Researcher: The target is an HMA domain-containing protein from Acetobacteraceae.

Target sequence: MVSMVTFKVDGMSCNGCSGKLQSALSSVPGVSSAQVTLDPAQAAIQYDEQKVTPVALRHVVEDVGFDVIA

Starting minibinder sequence: NHHRNRRHLRQLRRAARRLRRHLERGELDEEAARLMDEAAALAAQVAPDLPDDVDFLAHLAANFRRKGRERVLRWFVIEAEELIRRQ

The two are predicted to dock like this:
């Protein structure tokens, strides 16, 4: 089953930032797609609930160096 | 030109080595922040053909000055070392 989660991301203001985050999220096992945008500053992720959790995906965003605000 | 690029690359390597020592010692101080700013500026000179990588390094440096987190320093060191390797 494919689900969707959207994180509002603080501190993301450059094209390199959004591209790096998008690549990191897209490479996580269980993620089918990741769309990272600057305006609005967010990451929209489609994922397989059997392989990965929103908590794990939030940690990926934080590990790249951003804050998740919702 | 090549002479300026090689000097900047040597300076970038030195800054990255110092930053890795800060990371290994858990030193999340002003010196680490200063070295990150210096390294990000050098990366812009060394790799103008990798603007997304350079922009990301600058972002991590600014983020570190705001929050001083070890994971930000760690990610910076990883990205800087990879950029250097590709030169």
């Amino acid at each position: 089953m494919v689900s969707m989660v959207t994180f509002k991301v603080d501190g993301m203001s450059c094209n390199g930032c959004s591209g790096k985050l998008q690549s990191a999220l897209s490479s996580v096992p269980g993620v089918s797609s990741a769309q990272v945008t600057l305006d609005p500053a967010q990451a929209a992720i489609q994922y397989d609930e059997q392989k990965v959790t929103p908590v794990a995906l939030r940690h990926v965003v934080e590990d790249v160096g951003f804050d998740v605000i919702a | 030109n090549h002479h300026r690029n090689r000097r900047h690359l040597r300076q970038l390597r030195r800054a990255a080595r110092r930053l890795r020592r800060h990371l290994e010692r858990g030193e999340l101080d002003e010196e680490a922040a200063r070295l990150m700013d210096e390294a990000a500026a050098l990366a812009a000179q060394v790799a103008p053909d990798l603007p997304d990588d350079v922009d990301f390094l600058a972002h991590l440096a600014a983020n570190f000055r705001r929050k001083g987190r070890e994971r930000v320093l760690r990610w910076f060191v990883i990205e800087a070392e990879e950029l250097i390797r590709r030169q």

Modeller: All structures and binding effects here are computed, not measured in experiments.

Researcher: What does Asn63Asp do in the binder's third helix?

Modeller: Predicted binding is unchanged. Asparagine donates a hydrogen bond to the backbone of target Gly65, whereas aspartate only rests against it. New backbone bonds to target Val64 and Glu62 may compensate. The starting design remains the parent.

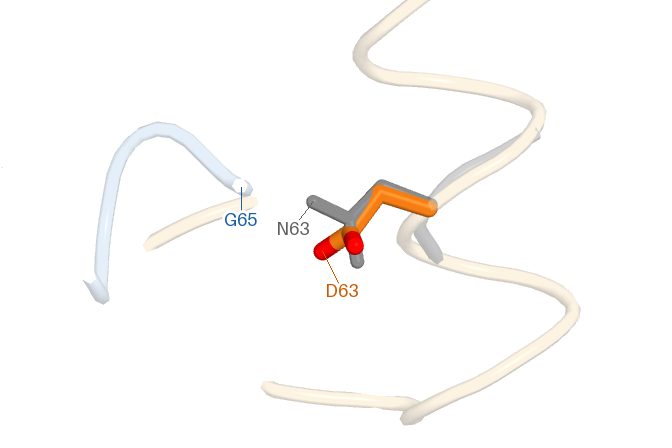
Asn63Asp by target Gly65, with the old binder overlaid on the new pose, the old side chain gray, the new orange and target residues blue. Throughout, dashed lines are the polar contacts of just the one model drawn; the discussion ignores those that don't recur across predictions.

Researcher: And Arg69Lys, in the binder's loop?

Modeller: It makes no appreciable difference to the prediction. Neither side chain holds a steady contact with the target in this parent, and arginine stays.

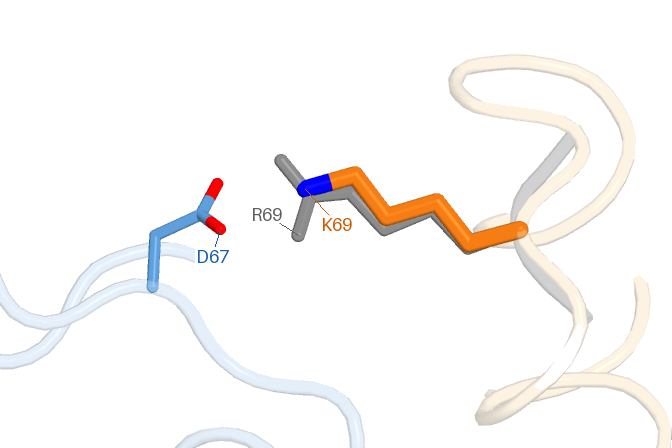
Arg69Lys with target Asp67.

Researcher: What about Asp55Tyr in helix 3?

Modeller: The candidate comes out level in the prediction and is not kept. Tyrosine extends the packing from target Cys14 to Cys17, but the pose shifts. Hydrogen bonds form to the target backbone at Gly16 and Val64, while the Gly65 bond and Asp67 salt bridge disappear, perhaps an even trade.

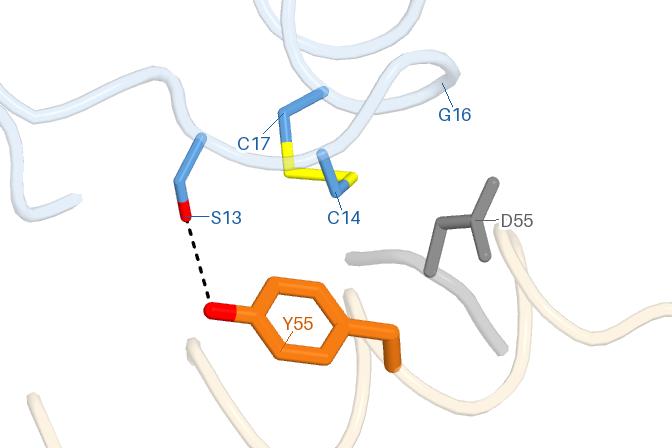
Asp55Tyr with target Cys14 and Cys17.

Researcher: How does Glu79Arg fare in helix 4?

Modeller: Predicted binding is reduced. Glutamate forms a salt bridge with target Lys20, so reversing its charge probably introduces repulsion. The candidate has no reliable pose from which to read new contacts.

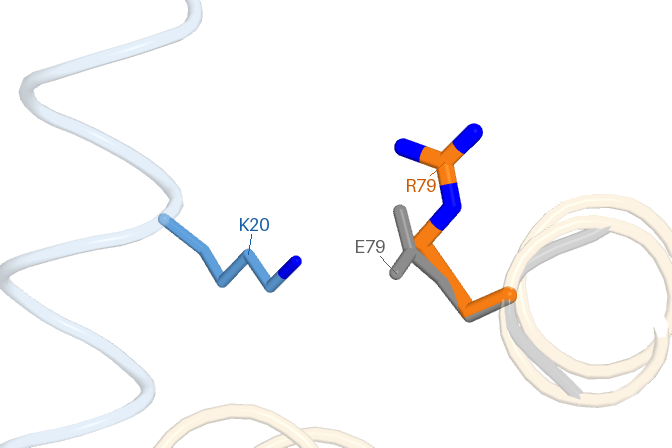
Glu79Arg overlaid on the parent's pose, with target Lys20.

Researcher: And Phe56Gln in helix 3?

Modeller: This is predicted to impair binding. The ring lies against target Cys17, Lys20 and Val64, a largely nonpolar surface that a polar amide presumably suits less well. Where this candidate would sit is uncertain.

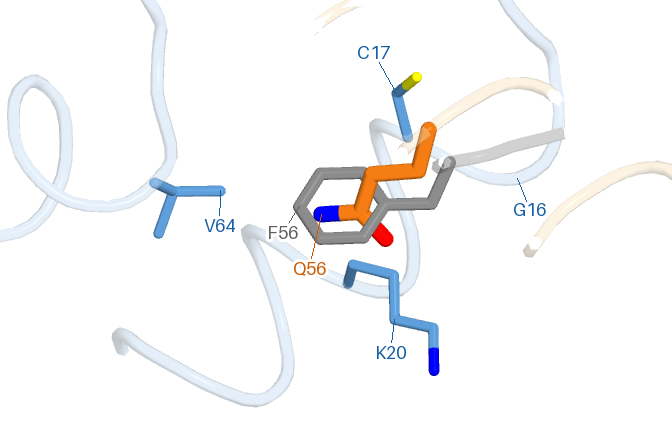
Phe56Gln with target Cys17, Lys20 and Val64.

Researcher: What happens with Asn63Pro?

Modeller: Predicted binding holds steady, although proline often strains helices. Packing against target Val64 and Gly65 replaces the Gly65 hydrogen bond. Binder His59 gains a bond to the target backbone, while binder Lys67 loses its salt bridge. The parent stays.

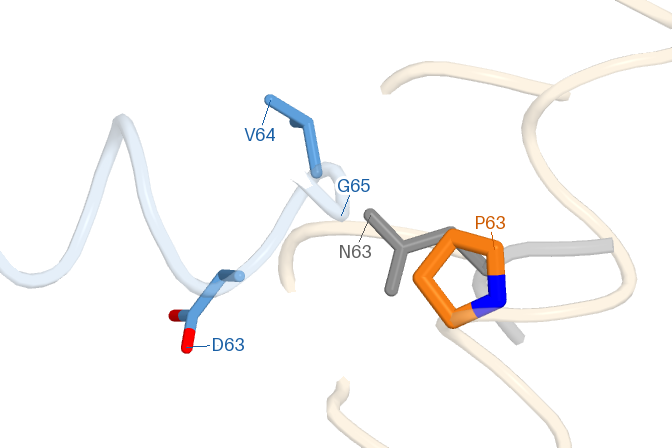
Asn63Pro with target Val64 and Gly65, the old binder overlaid on the new pose.

Researcher: What does Trp75Arg do in helix 4?

Modeller: The modelled interaction gets much stronger. Tryptophan only grazes target Asp63 and Val64, whereas arginine hydrogen-bonds to the Asp63 backbone and packs against Val64. A flexible, positive donor plausibly suits this acidic stretch. Binder His59 also leaves target Phe66 for Ser13 and Cys14, and binder Asn63 bonds to the backbone of target Gly11. This candidate becomes the parent.

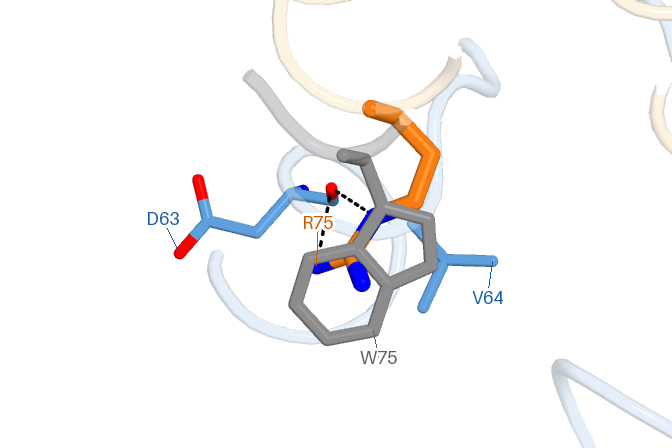
Trp75Arg with target Asp63 and Val64.

Researcher: How does Phe56Met compare with that parent?

Modeller: It is predicted to bind worse. Methionine keeps the contacts with target Cys17, Lys20 and Val64 and adds Phe66, so lost contacts are not the explanation. A rigid ring may simply fit better than a flexible chain.

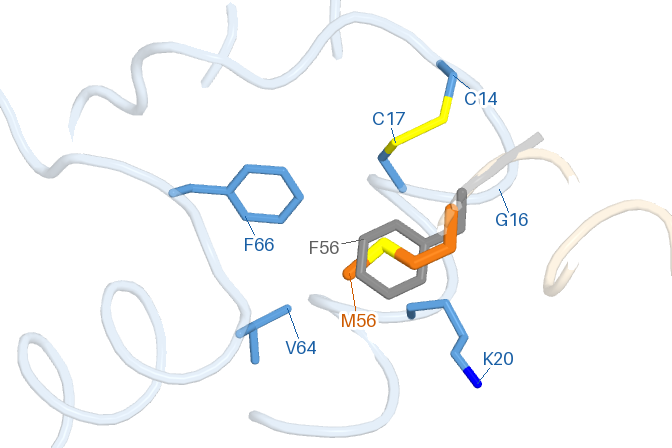
Phe56Met with target Cys17, Lys20, Val64 and Phe66.

Researcher: And Asp53Glu in helix 3?

Modeller: Predicted binding is about the same. The longer acid loses the salt bridge to target Lys20 and finds no steady partner, suggesting that this particular bridge is dispensable. The parent keeps aspartate.

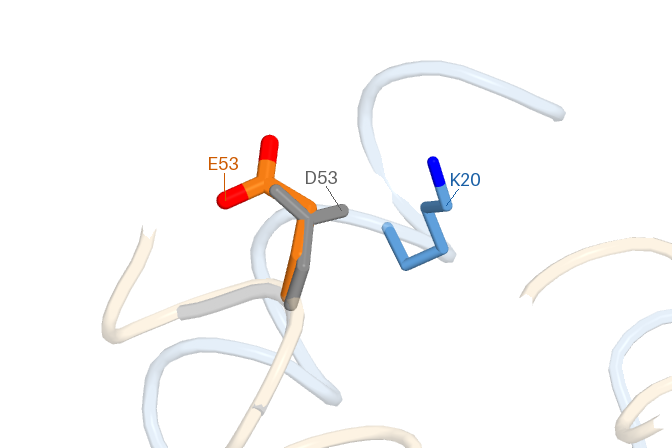
Asp53Glu with target Lys20.

Researcher: What about Arg71Lys in helix 4?

Modeller: It comes out behind in the prediction. Arginine hydrogen-bonds to the backbones of target Glu62 and Phe66 and pairs with Asp67. Lysine instead forms salt bridges with target Glu62 and Asp63, and helix 3 loses contacts with target Gly11, Ser13 and Cys14. Charge alone apparently cannot replace arginine's branched group of donors.

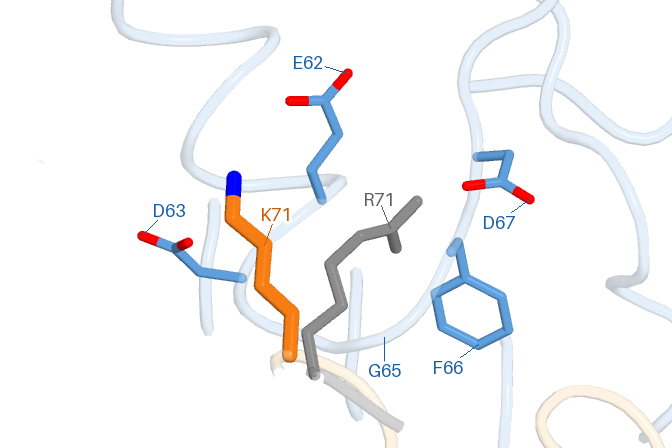
Arg71Lys with target Glu62, Asp63, Phe66 and Asp67.

Researcher: Back in the loop, what does Arg69Asn do?

Modeller: The modelled interaction gets weaker. In this parent, binder Arg69 forms a salt bridge with target Asp67, while the shorter, neutral asparagine makes no lasting contact. Binder Arg71 also loses its links to target Phe66 and Asp67, so the loop may help position it.

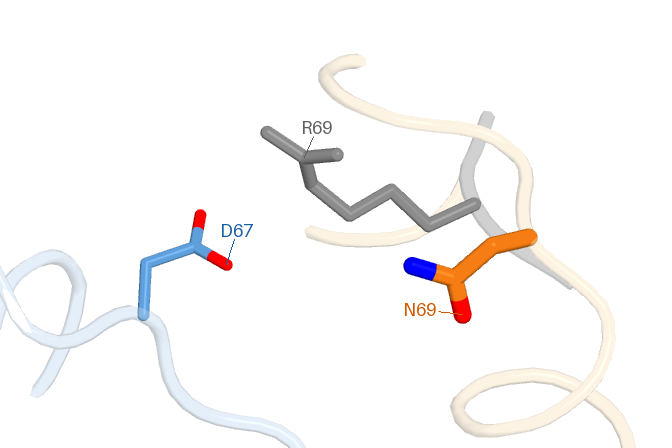
Arg69Asn with target Asp67.

Researcher: And Asp53Ser?

Modeller: Predicted binding is reduced. Serine only brushes target Lys20, and backbone bonds to target Gly11 and Phe66 vanish elsewhere. Since glutamate gives up the same salt bridge without penalty, negative charge here may matter more than a fixed pairing.

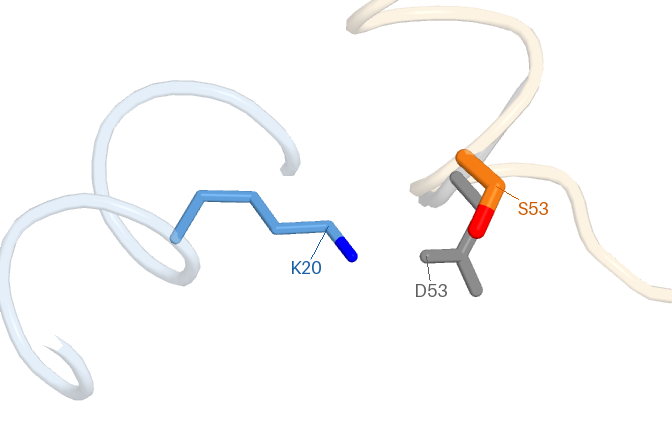
Asp53Ser with target Lys20.

Researcher: How does Glu79Leu fare?

Modeller: It is predicted to bind far worse, and no dependable pose emerges. Leucine cannot replace the salt bridge to target Lys20. Together with the arginine result, that suggests this position needs an acid.

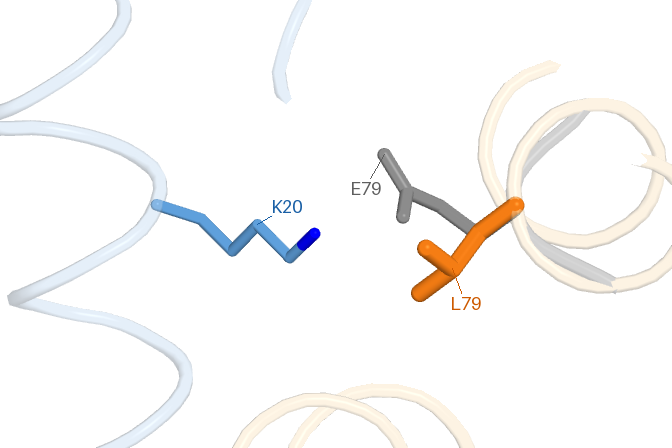
Glu79Leu overlaid on the parent's pose, with target Lys20.

Researcher: What happens with Arg71Val?

Modeller: The substitution is predicted to impair binding. Valine scarcely reaches target Glu62 and Asp63, and its side chain offers neither arginine's hydrogen bonds nor its charge. As with lysine, contacts with target Gly11, Ser13 and Cys14 go too, hinting that arginine steadies the wider interface.

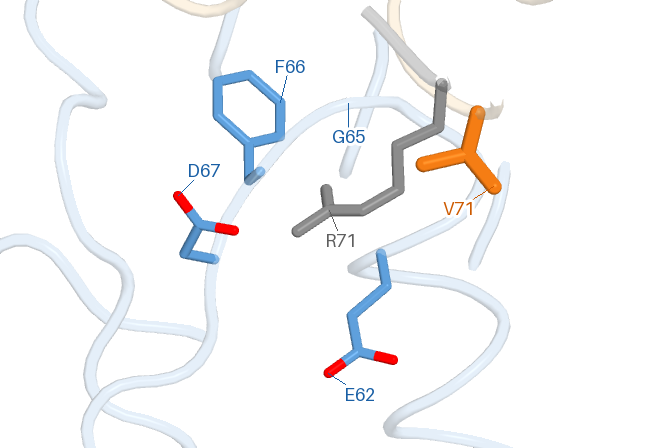
Arg71Val with target Glu62, Phe66 and Asp67.

Researcher: And Arg75Gln?

Modeller: That candidate falls far behind in the prediction. Glutamine still touches target Val64 but loses the backbone bond to Asp63, and the helix 3 contacts that arrive with arginine are undone. Arginine's reach and charge probably supply what both glutamine and tryptophan lack.

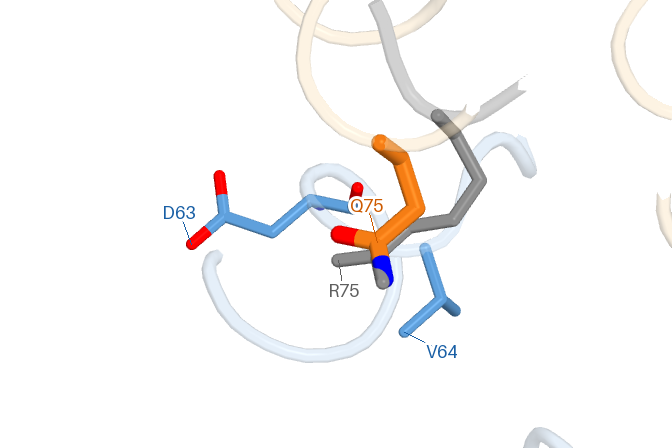
Arg75Gln with target Asp63 and Val64.

Researcher: What does His59Phe do in helix 3?

Modeller: It weakens the modelled interaction. Histidine hydrogen-bonds to target Ser13 and rests against Cys14 and Cys17. Phenylalanine packs against target Gly11, Cys17 and Phe66 but cannot make that bond, and backbone bonds from binder Asn63 and Arg71 are lost. Packing seems a poor substitute for polar contact here.

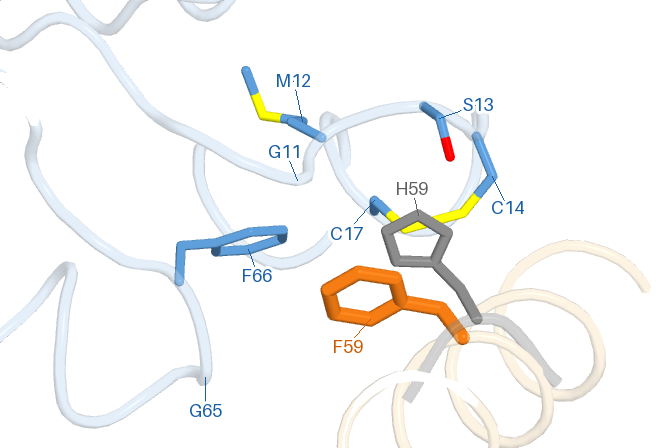
His59Phe with target Gly11, Ser13, Cys17 and Phe66.

Researcher: What about Phe56His?

Modeller: Predicted binding is sharply reduced. Histidine stays against target Lys20 and bonds to the Val64 backbone, but gives up packing with Cys17 and Val64. Taken with glutamine and methionine, this suggests the site prefers a side chain that is both aromatic and nonpolar.

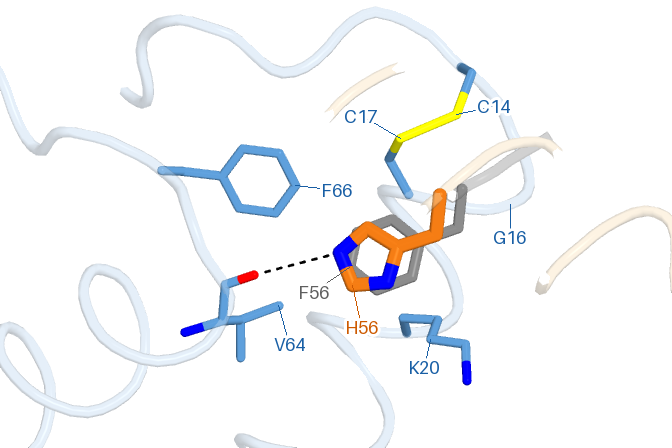
Phe56His with target Cys17, Lys20 and Val64.

Researcher: And His59Asn?

Modeller: Predicted binding is greatly improved. Asparagine no longer packs against target Ser13 and Cys14, but keeps the Ser13 hydrogen bond and Cys17 contact, and adds bonds to the backbones of Gly11 and Ser13. Its compact amide likely matches this target loop better than either ring. This candidate becomes the parent.

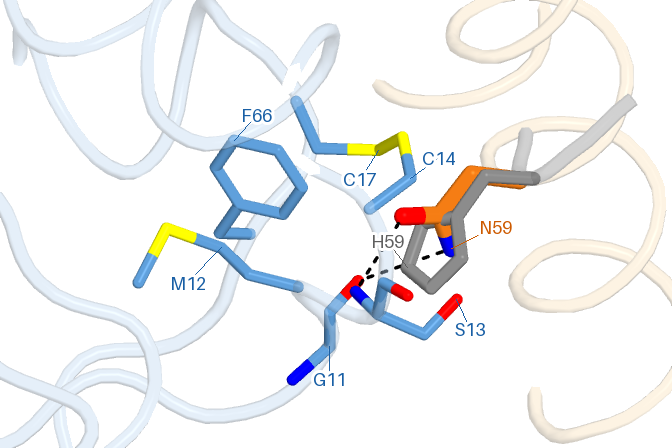
His59Asn with target Gly11, Ser13 and Cys17.

Researcher: How does Arg66Glu fare in helix 3?

Modeller: Predicted binding is essentially unchanged, even though a salt bridge with target Asp10 gives way to neighbouring negative charges. The contacts do not explain that tolerance. Arginine stays.

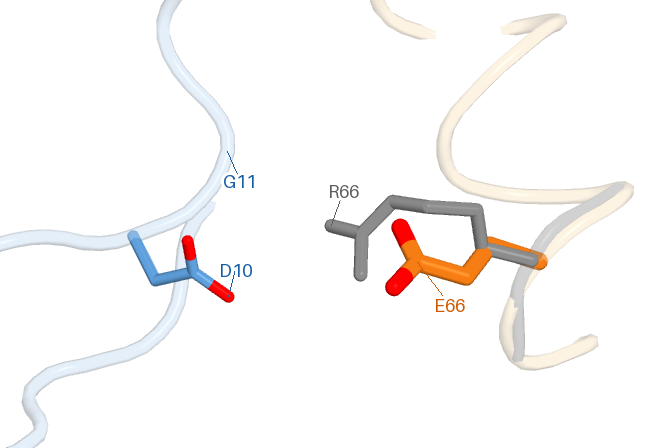
Arg66Glu with target Asp10 and Gly11.

Researcher: Which design comes out best overall?

Modeller: The one carrying Trp75Arg+His59Asn. It is predicted to bind far better than the start, and its interface is modelled with confidence.

Final sequence: NHHRNRRHLRQLRRAARRLRRHLERGELDEEAARLMDEAAALAAQVAPDLPDDVDFLANLAANFRRKGRERVLRRFVIEAEELIRRQ

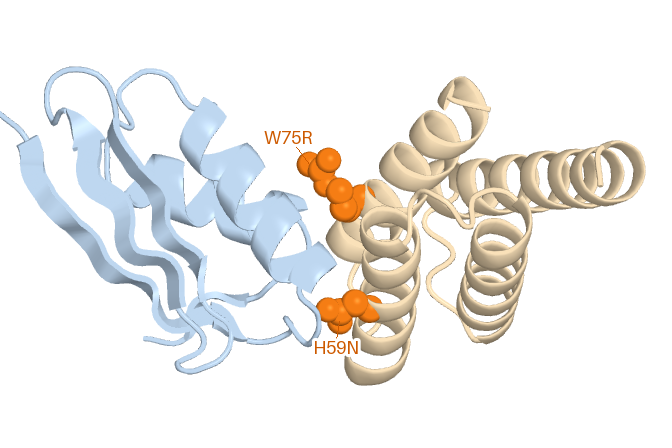
The final complex, with the target pale blue, the binder pale orange and the side chains from Trp75Arg+His59Asn as orange spheres.

Researcher: What does this target want from a binder?

Modeller: The predictions favor a nonpolar ring surrounded by side chains that hydrogen-bond to the target's backbone. Binder Phe56 supplies the ring, against target Cys17, Lys20, Val64 and Phe66. A small amide at binder position 59 suits the target loop at Gly11 and Ser13. Arginines at binder positions 71 and 75 reach the target backbone at Glu62, Asp63 and Phe66.

Around these, the predictions favor complementary charge: glutamate at binder position 79 and an acid at 53 near target Lys20, and arginine at binder position 69 facing target Asp67. Binder positions 55, 63 and 66 tolerate the substitutions tried.

In the binder, the predictions argue against polar or flexible replacements at 56, a nonpolar ring at 59, removing the acid at 53 or 79, and shortening the arginines at 71 and 75, even when, as with lysine at 71, the charge is preserved.